# Fitting a nanobody to an Actinomadura DUF3024 protein

The surface we are covering combines an exposed strand, aromatic side chains, neighboring loops and a helix bearing acidic residues. It belongs to a DUF3024 domain-containing protein from Actinomadura, and our binder is a nanobody. Every structure and every effect on binding here is computed rather than measured.

The target, possibly one domain of the protein: MGQTSLIRYRVRRAVQHRYLEWRALRNRDIVMAHLDALVPPLERRGWRCVKTYEPDVVPVRVPLLRIYGADIAMTLCVLAVPYGLWSYYEAARGRDAWFCPCGDAEWAAETVDEFLRERSSTR

The starting nanobody: EVKLVESGGGLVQPGGSLRLSCAASGFTFRIDTMGWYRQTPGKQRDLVADIKSRGRTRYGDSVKGRFTISRDNTKNTVYLQMNSLKPEDTAVYYCAAWVRGYPDGGYWGQGTQVTVSS

Modelled complex:
Amino acid sequence: MGQTSLIRYRVRRAVQHRYLEWRALRNRDIVMAHLDALVPPLERRGWRCVKTYEPDVVPVRVPLLRIYGADIAMTLCVLAVPYGLWSYYEAARGRDAWFCPCGDAEWAAETVDEFLRERSSTR
Amino acid sequence: EVKLVESGGGLVQPGGSLRLSCAASGFTFRIDTMGWYRQTPGKQRDLVADIKSRGRTRYGDSVKGRFTISRDNTKNTVYLQMNSLKPEDTAVYYCAAWVRGYPDGGYWGQGTQVTVSS
């Protein structure tokens, strides 16, 4: 009983994740615009950004923004969320995690800055 | 079970005021951001206002100066004071709660209708 419920949960999540990636790939201009908008306010706060927007030869993947500090790094992507909205996600292998809404690059950069400084201070 | 429950919607004349409330329950993690979005038929949801747990706020351009968001962290409740209402503010208003670090986006209430009409 518990094992069957977990299997159904895992399958549903895998399908949802593939759908979100497909939507991001189908809307590359919007996705890249949100990532591009994040770069100036992040650089102003002292973070170095590297864009990886072109797909590798195989497999095709969503655009990524790699953000670097002295001894810390984070990678963001942009995925569609319900109701016509977009959000930044911390990209990890198969475990993308919601981070903050898109649409206000200063708000997002401030959120990234606070998160990375907190993570760095606890290392 | 996670729930967001909105209240305070209704019919009001132009220039009037309404106060929306949204209580969040069932969260086992700190809610990073609570906010209000609104939607008219056939359109996507638009930001009205967001507030972080530490009190930082942001507003949609069309409501700045007229609407005020506030938050009670001990009750996980967010409020939206809407003043100087215009017919263009007519929409379903949705409460949202955003929890960082999980694959699902945000959590949403059922919506409350706000109608501004003479």
């Amino acid at each position: 009983m518990g094992q069957t419920s977990l299997i159904r949960y895992r399958v549903r999540r895998a399908v949802q994740h593939r759908y979100l990636e497909w939507r991001a790939l189908r809307n590359r201009d919007i996705v890249m615009a949100h990532l591009d908008a994040l770069v100036p306010p992040l650089e102003r706060r002292g973070w170095r950004c590297v864009k990886t927007y072109e797909p590798d030869v195989v497999p095709v993947r969503v655009p990524l923004l790699r953000i670097y500090g002295a001894d810390i790094a984070m990678t963001l992507c942009v995925l569609a969320v319900p109701y016509g909205l977009w959000s930044y996600y911390e990209a990890a292998r198969g475990r993308d995690a919601w981070f903050c809404p898109c649409g206000d690059a200063e708000w997002a950069a401030e959120t990234v800055d606070e998160f990375l400084r907190e993570r760095s201070s606890t290392r | 079970e996670v729930k967001l429950v909105e209240s305070g919607g209704g019919l009001v004349q132009p220039g009037g005021s309404l106060r929306l409330s949204c209580a969040a329950s069932g969260f086992t993690f700190r809610i990073d951001t609570m906010g209000w979005y609104r939607q008219t038929p056939g359109k996507q949801r638009d930001l009205v206002a967001d507030i972080k747990s530490r009190g930082r706020t942001r507003y949609g351009d069309s409501v700045k100066g007229r609407f005020t968001i506030s938050r009670d962290n001990t009750k996980n409740t967010v409020y939206l004071q809407m003043n100087s209402l215009k017919p263009e503010d007519t929409a379903v208003y949705y409460c949202a709660a955003w929890v960082r670090g999980y694959p699902d986006g945000g959590y949403w209430g059922q919506g409350t209708q706000v109608t501004v009409s003479s």

Numbering is sequential along each chain, with no antibody scheme, and residues are the binder's unless marked as the target's. Each mutant is compared with the parent sequence, meaning the best design so far.

## CDR3 and the aromatic strand

We begin with p.Arg100Ile + p.Asp104Trp. Arg100 lies against target Trp98 and Phe99, hydrogen bonding to the latter's backbone, while Asp104 forms a salt bridge with target Arg13. The predicted effect is negative. Ile100 contacts target Phe99 and Phe115 without that hydrogen bond, and Trp104 only grazes the surface. Either lost polar contact could be responsible.

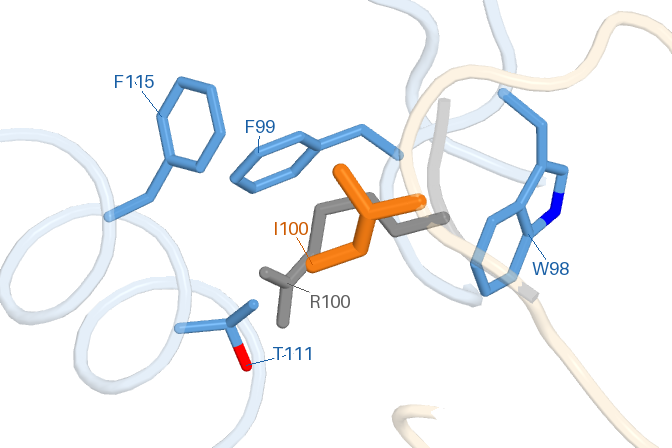
Here is p.Arg100Ile near target Trp98, Phe99 and Phe115, with the old side chain gray, the new one orange and target residues blue. These views use one predicted model apiece and draw its polar contacts as dashes; the text counts only contacts that most of the models share.

Next comes p.Trp98Leu + p.Arg100Met, replacing two side chains that rest on the target's own Trp98. This mutant underperforms in silico. The binder shifts, both new residues reach target Phe115, and Gly101 and Tyr102 lose their backbone hydrogen bonds to target Trp98. The original side chains may help hold CDR3 in register with the strand.

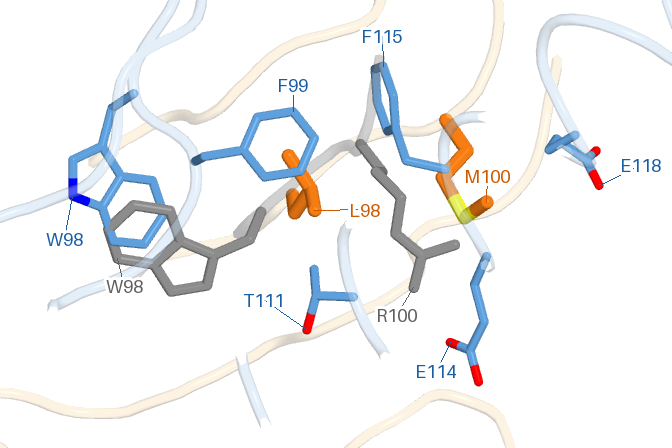
With the old binder laid onto the new pose, p.Trp98Leu + p.Arg100Met appears beside target Trp98, Phe99 and Phe115.

In p.Arg100Tyr + p.Pro103Glu, the strand-contacting arginine changes along with a proline that skims target Arg13, Tyr89 and Asp96. The pair is expected to hurt badly. Glu103 gains salt bridges to target Arg13 and Arg95, but Tyr100 settles against target Thr111. The new charge pairs apparently cannot offset the lost hold on the strand.

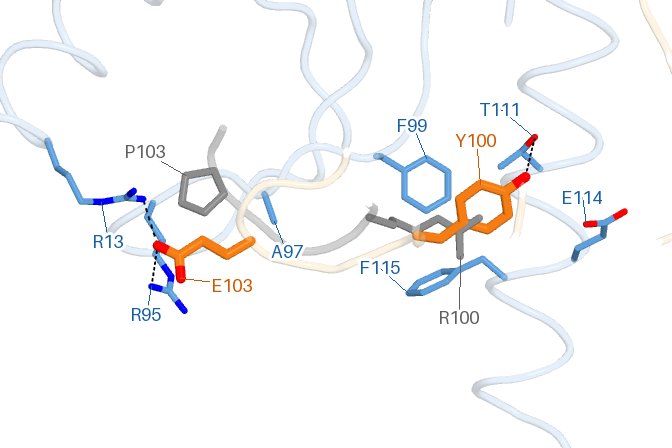
We see p.Arg100Tyr + p.Pro103Glu among target Arg13, Arg95, Phe99 and Thr111.

Now consider p.Thr57Tyr + p.Trp98Met. Thr57 lightly brushes target Trp107, and Trp98 meets target Trp98. The predicted effect is negative. Tyr57 adds little contact, Met98 still reaches the tryptophan, and Arg58 even gains a salt bridge to target Asp104. The contacts leave this unexplained, though a flexible methionine may be a poor replacement for a broad ring.

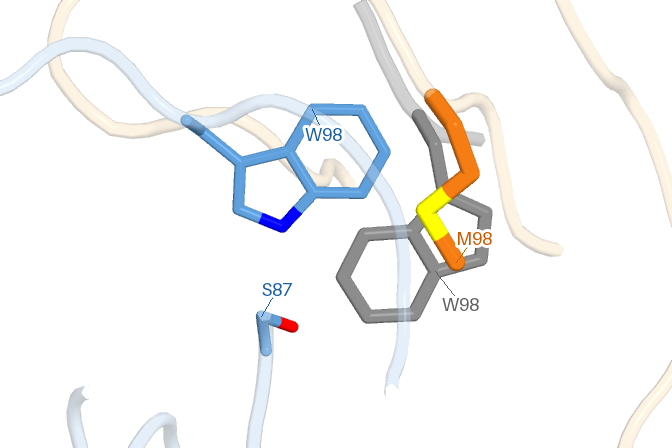
The substitution p.Trp98Met is shown with target Ser87 and Trp98.

With p.Arg100Thr + p.Gly105Tyr, we exchange the arginine bonded to target Phe99 and a glycine at the fringe of target Tyr89 and Trp98. The mutant underperforms severely in silico. No reliable bound arrangement emerges, so we cannot read new contacts. Losing the arginine's reach and crowding the loop with a ring are both plausible causes.

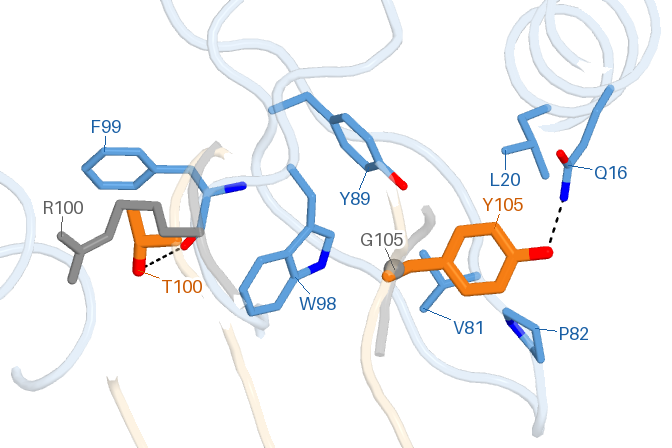
This view places p.Arg100Thr + p.Gly105Tyr near target Tyr89, Trp98 and Phe99.

What about p.Trp98Ile + p.Pro103Tyr? It alters the tryptophan pairing and the proline lying loosely by target Tyr89. The predicted effect is strongly negative. The binder cannot be placed with confidence. A short, branched isoleucine may fail to replace the aromatic contact, but we cannot separate the two substitutions.

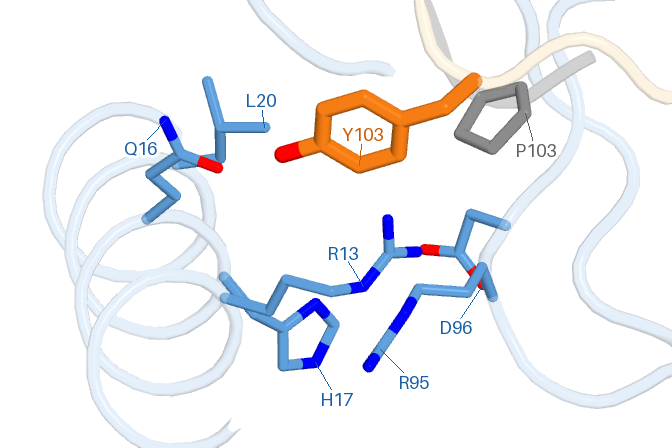
Target Arg13, His17, Leu20 and Asp96 are drawn around p.Pro103Tyr.

## CDR2, the acidic helix and the CDR3 tip

We turn to p.Arg56His + p.Arg100Leu. Arg56 leans on target Trp107 and forms a salt bridge with target Glu110, while Arg100 holds the strand. This combination is expected to hurt. His56 keeps both partners, now hydrogen bonding to the glutamate. Leu100, like isoleucine earlier, touches target Phe99 and Phe115 but offers no side-chain donor for the backbone, which may be the cost.

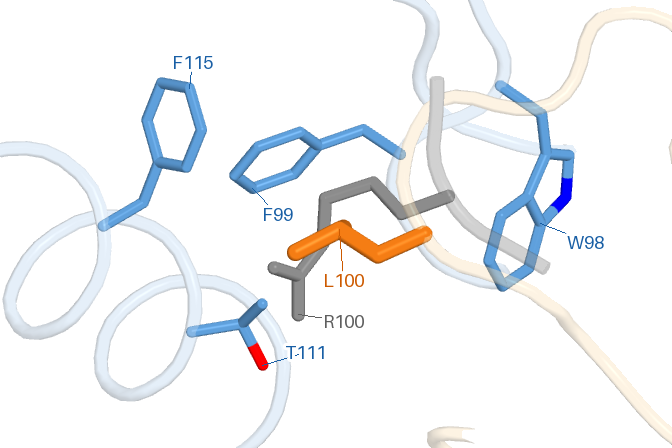
Here p.Arg100Leu appears with target Trp98, Phe99, Thr111 and Phe115.

In p.Arg56Ser + p.Pro103Ile, we replace the arginine paired with target Glu110 and the proline that skims target Tyr89. The mutant outperforms in silico and becomes the parent sequence. Ser56 hydrogen bonds to target Trp107 and Glu110. Ile103 nestles against target Arg13, Leu20, Tyr89 and Asp96, and its backbone bonds to that tyrosine. Elsewhere, Lys52 and Arg54 gain salt bridges to target Glu110 and Glu118, respectively, and Arg58 bonds to the backbone of target Cys102. Serine may let CDR2 settle, while isoleucine supplies nonpolar bulk and a backbone NH that proline lacks. Neither earns the credit alone.

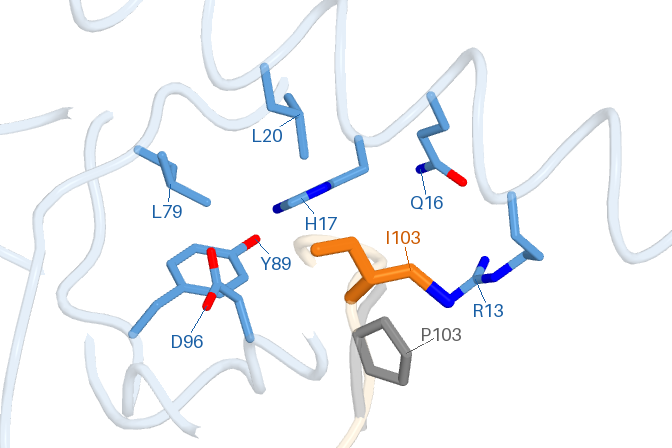
We see p.Pro103Ile amid target Arg13, Leu20, Tyr89 and Asp96.

Next is p.Lys52Tyr + p.Arg100Ile. Lys52 lies along target Trp107, hydrogen bonds to target Thr111 and pairs with target Glu110 and Glu114; Arg100 still bonds to target Phe99. The predicted effect is sharply negative. No dependable pose results, perhaps because polar anchors on both helix and strand disappear together.

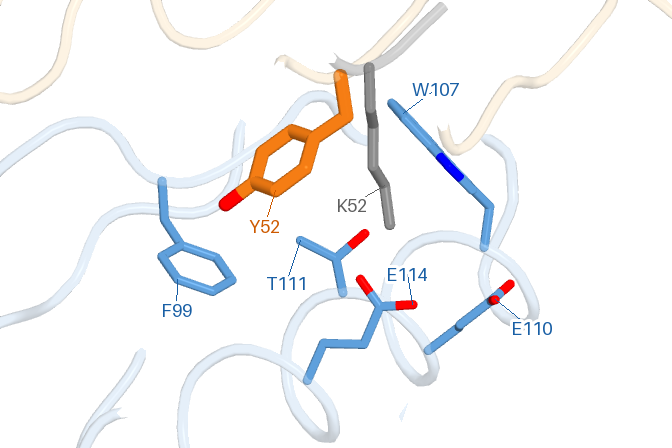
The substitution p.Lys52Tyr is shown beside target Trp107, Glu110, Thr111 and Glu114.

The mutant p.Lys52Ile + p.Ile103Gln changes that lysine between the glutamates and the isoleucine against target Leu20. It is expected to hurt greatly. Ile52 retains only target Trp107, and Gln103 makes just glancing contacts. Losing charge at the helix and nonpolar packing at the tip could each contribute.

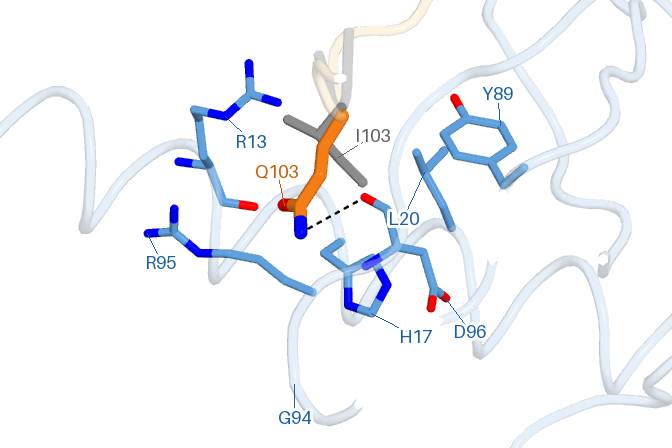
This view shows p.Ile103Gln with target Leu20, Tyr89, Arg95 and Asp96.

## Around target Pro101 and Trp107

Take p.Arg58Asn + p.Gly105Met. Arg58 spans target Pro101, Asp104 and Trp107 and bonds to the backbone of target Cys102, while Gly105 hardly engages. The mutant underperforms in silico. Asn58 loses the proline contact and the hydrogen bond. Met105 reaches target Leu20 and Pro82, but Gly101 and Ile103 lose backbone bonds, and Lys52 loses its bridge to target Glu110. The new contacts seem to come at the expense of established ones.

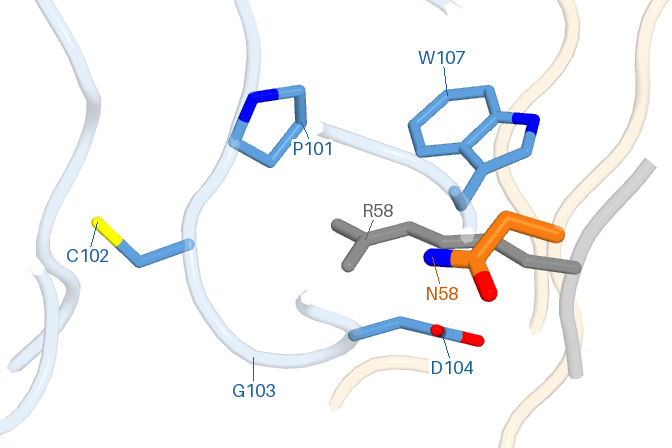
Target Pro101, Cys102, Asp104 and Trp107 are drawn around p.Arg58Asn.

Now we have p.Thr33Ile + p.Asp104Ser. Thr33, in CDR1, just reaches target Trp98 and Trp107; Asp104 pairs with target Arg13 and hydrogen bonds to target Gln16. The predicted effect is positive, and both substitutions join the parent sequence. Ile33 fits against target Pro101 and Trp107, while Ser104 gives up those polar contacts and Ile103 no longer packs against target Tyr89. Better nonpolar coverage by Ile33 is a likely explanation, though it is not tested alone.

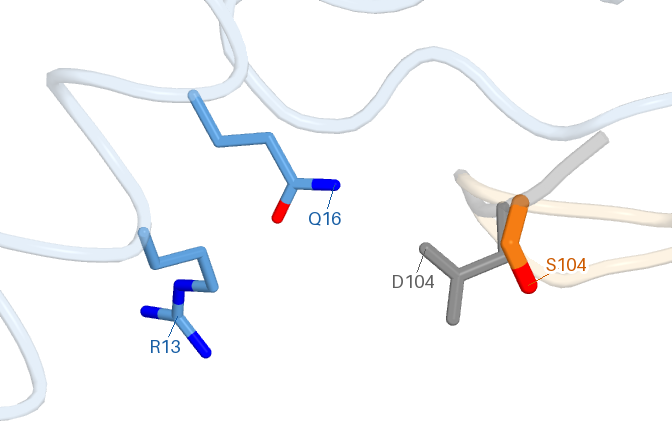
Here p.Asp104Ser appears beside target Arg13 and Gln16.

In p.Arg58Tyr + p.Ser104Asn, the outgoing arginine contacts target Pro101, Cys102 and Trp107, and the serine touches little. The pair is expected to hurt. Tyr58 lies over target Gly103, Asp104 and Trp107, bonding to the aspartate's backbone, and Asn104 bonds to target Gln16. Ile103 loses contact with target Asp96. With gains and losses mixed, no clear cause stands out.

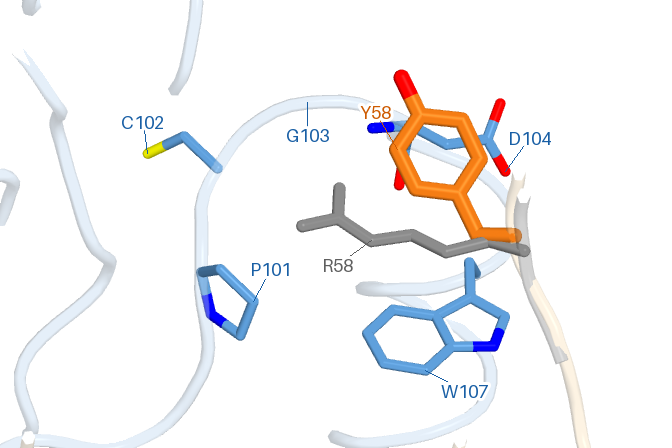
We see p.Arg58Tyr along target Pro101, Gly103, Asp104 and Trp107.

The mutant p.Phe29Ser + p.Arg58Tyr replaces the same loop-contacting arginine and a CDR1 phenylalanine with no consistent target contact. Its predicted effect is negative. Ser29 finds no steady partner either, Tyr58 meets target Asp104 and Trp107 without a hydrogen bond, and Ile103 again leaves target Asp96. Phe29 might support CDR1 from within, which interface contacts would not reveal.

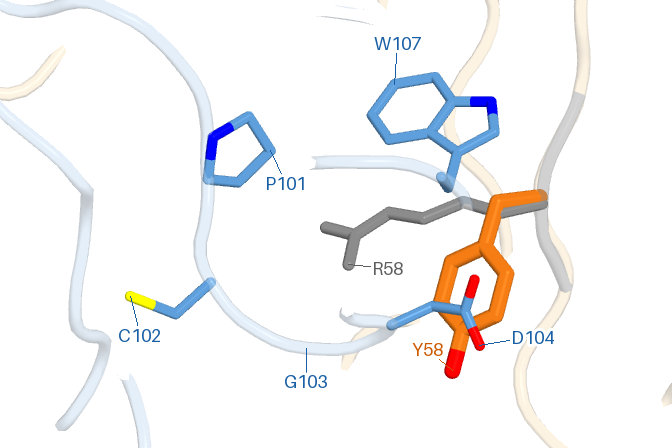
The substitution p.Arg58Tyr is drawn with target Cys102, Asp104 and Trp107.

Then comes p.Thr57Ala + p.Arg58Tyr. In the parent sequence, the backbone of Thr57 bonds to target Trp107, and Arg58 bonds to target Cys102. The predicted effect is about neutral, so the parent stays. Both bonds go, but Tyr58 covers target Gly103, Asp104 and Trp107, Ser56 gains a backbone bond to that tryptophan, and Ile33 adds target Trp98 and Cys100. These adjustments may compensate.

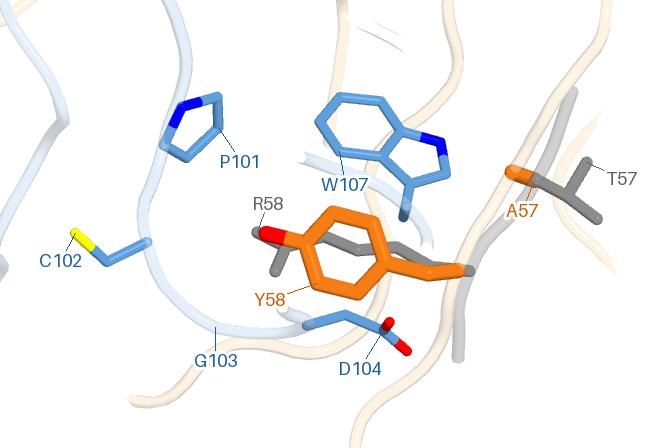
This view places p.Thr57Ala + p.Arg58Tyr near target Gly103, Asp104 and Trp107.

Consider p.Lys52Leu + p.Arg58Tyr, exchanging the lysine at target Glu110 and Glu114 and the arginine at target Pro101. The mutant underperforms by a wide margin in silico. Both new side chains touch target Trp107, but the lysine's polar contacts vanish, as does the bond from Ser56 to that ring. Since Tyr58 fares less badly in other pairings, the missing lysine is the likelier cause.

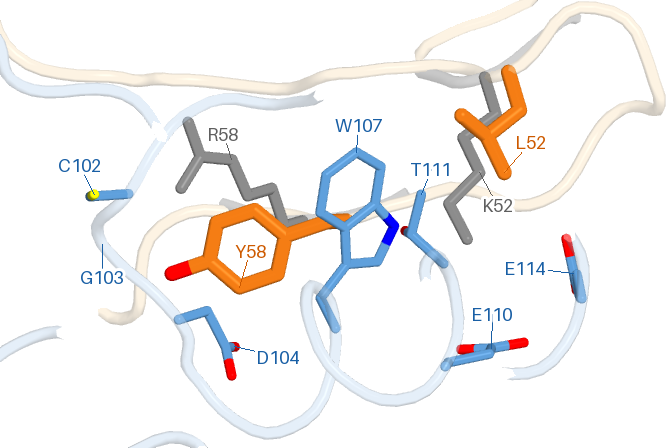
Here p.Lys52Leu + p.Arg58Tyr appears with target Asp104, Trp107, Glu110 and Glu114.

With p.Arg58Met + p.Ile103Tyr, we change the arginine bonded to target Cys102 and the isoleucine against target His17, Leu20 and Asp96. This is expected neither to help nor to hurt appreciably, and the parent sequence is kept. Met58 covers target Pro101, Gly103, Asp104 and Trp107. Tyr103 only brushes target Trp98, and Tyr102 loses its backbone bond there. Methionine's broad contact may offset a looser CDR3.

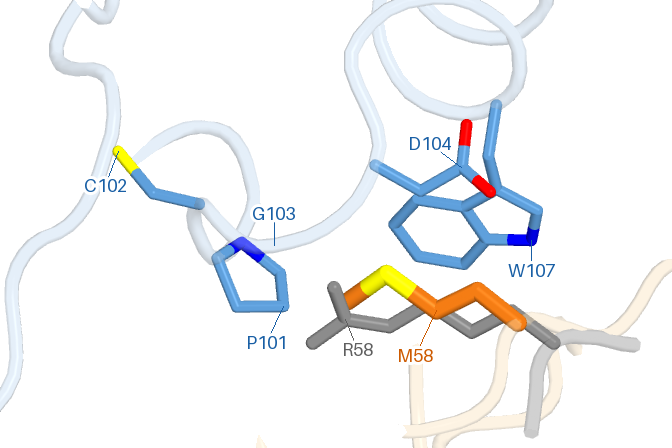
Target Pro101, Gly103, Asp104 and Trp107 are shown around p.Arg58Met.

## The whole interface

The best design carries p.Thr33Ile + p.Arg56Ser + p.Pro103Ile + p.Asp104Ser. It far outperforms the starting nanobody in silico, although confidence in its predicted interface is moderate.

Its sequence: EVKLVESGGGLVQPGGSLRLSCAASGFTFRIDIMGWYRQTPGKQRDLVADIKSRGSTRYGDSVKGRFTISRDNTKNTVYLQMNSLKPEDTAVYYCAAWVRGYISGGYWGQGTQVTVSS

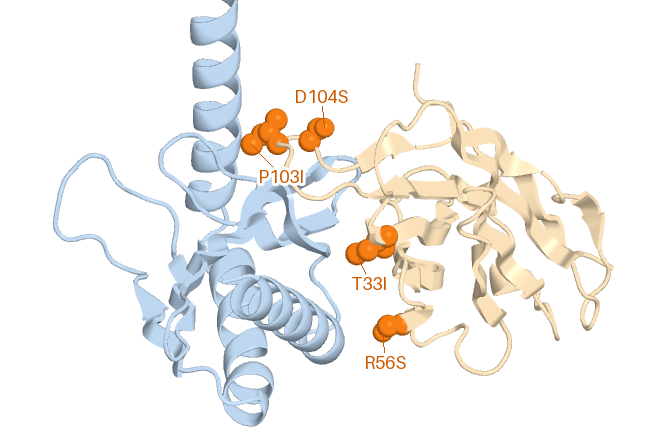
The final complex shows the target in pale blue and the binder in pale orange, with side chains that differ from the start as orange spheres.

So what does this target want? At the acidic helix, the predictions favor lysine at binder position 52, where its charge meets target Glu110 and Glu114, with a small polar residue at 56. They also favor a branched hydrophobic side chain at 33, against target Pro101 and Trp107, and another at 103, near target Leu20, although tyrosine there is tolerated alongside Met58. Arginine suits position 58, but alternatives can break even in the right company.

Along the strand, the predictions favor the broad ring of Trp98 and the long hydrogen-bond donor Arg100, with the backbones of Gly101 and Tyr102 paired to target Trp98. A small serine suffices at binder position 104. Framework residues Tyr37, Gln44, Arg45 and Trp108 cover target Tyr83 through Leu85, but no mutant tests them.

Because every mutant carries paired substitutions, these preferences remain inferences. The predictions argue against uncharged replacements for Lys52, against giving up Trp98 or Arg100, and against bulk at Gly105, even when such changes bring new contacts.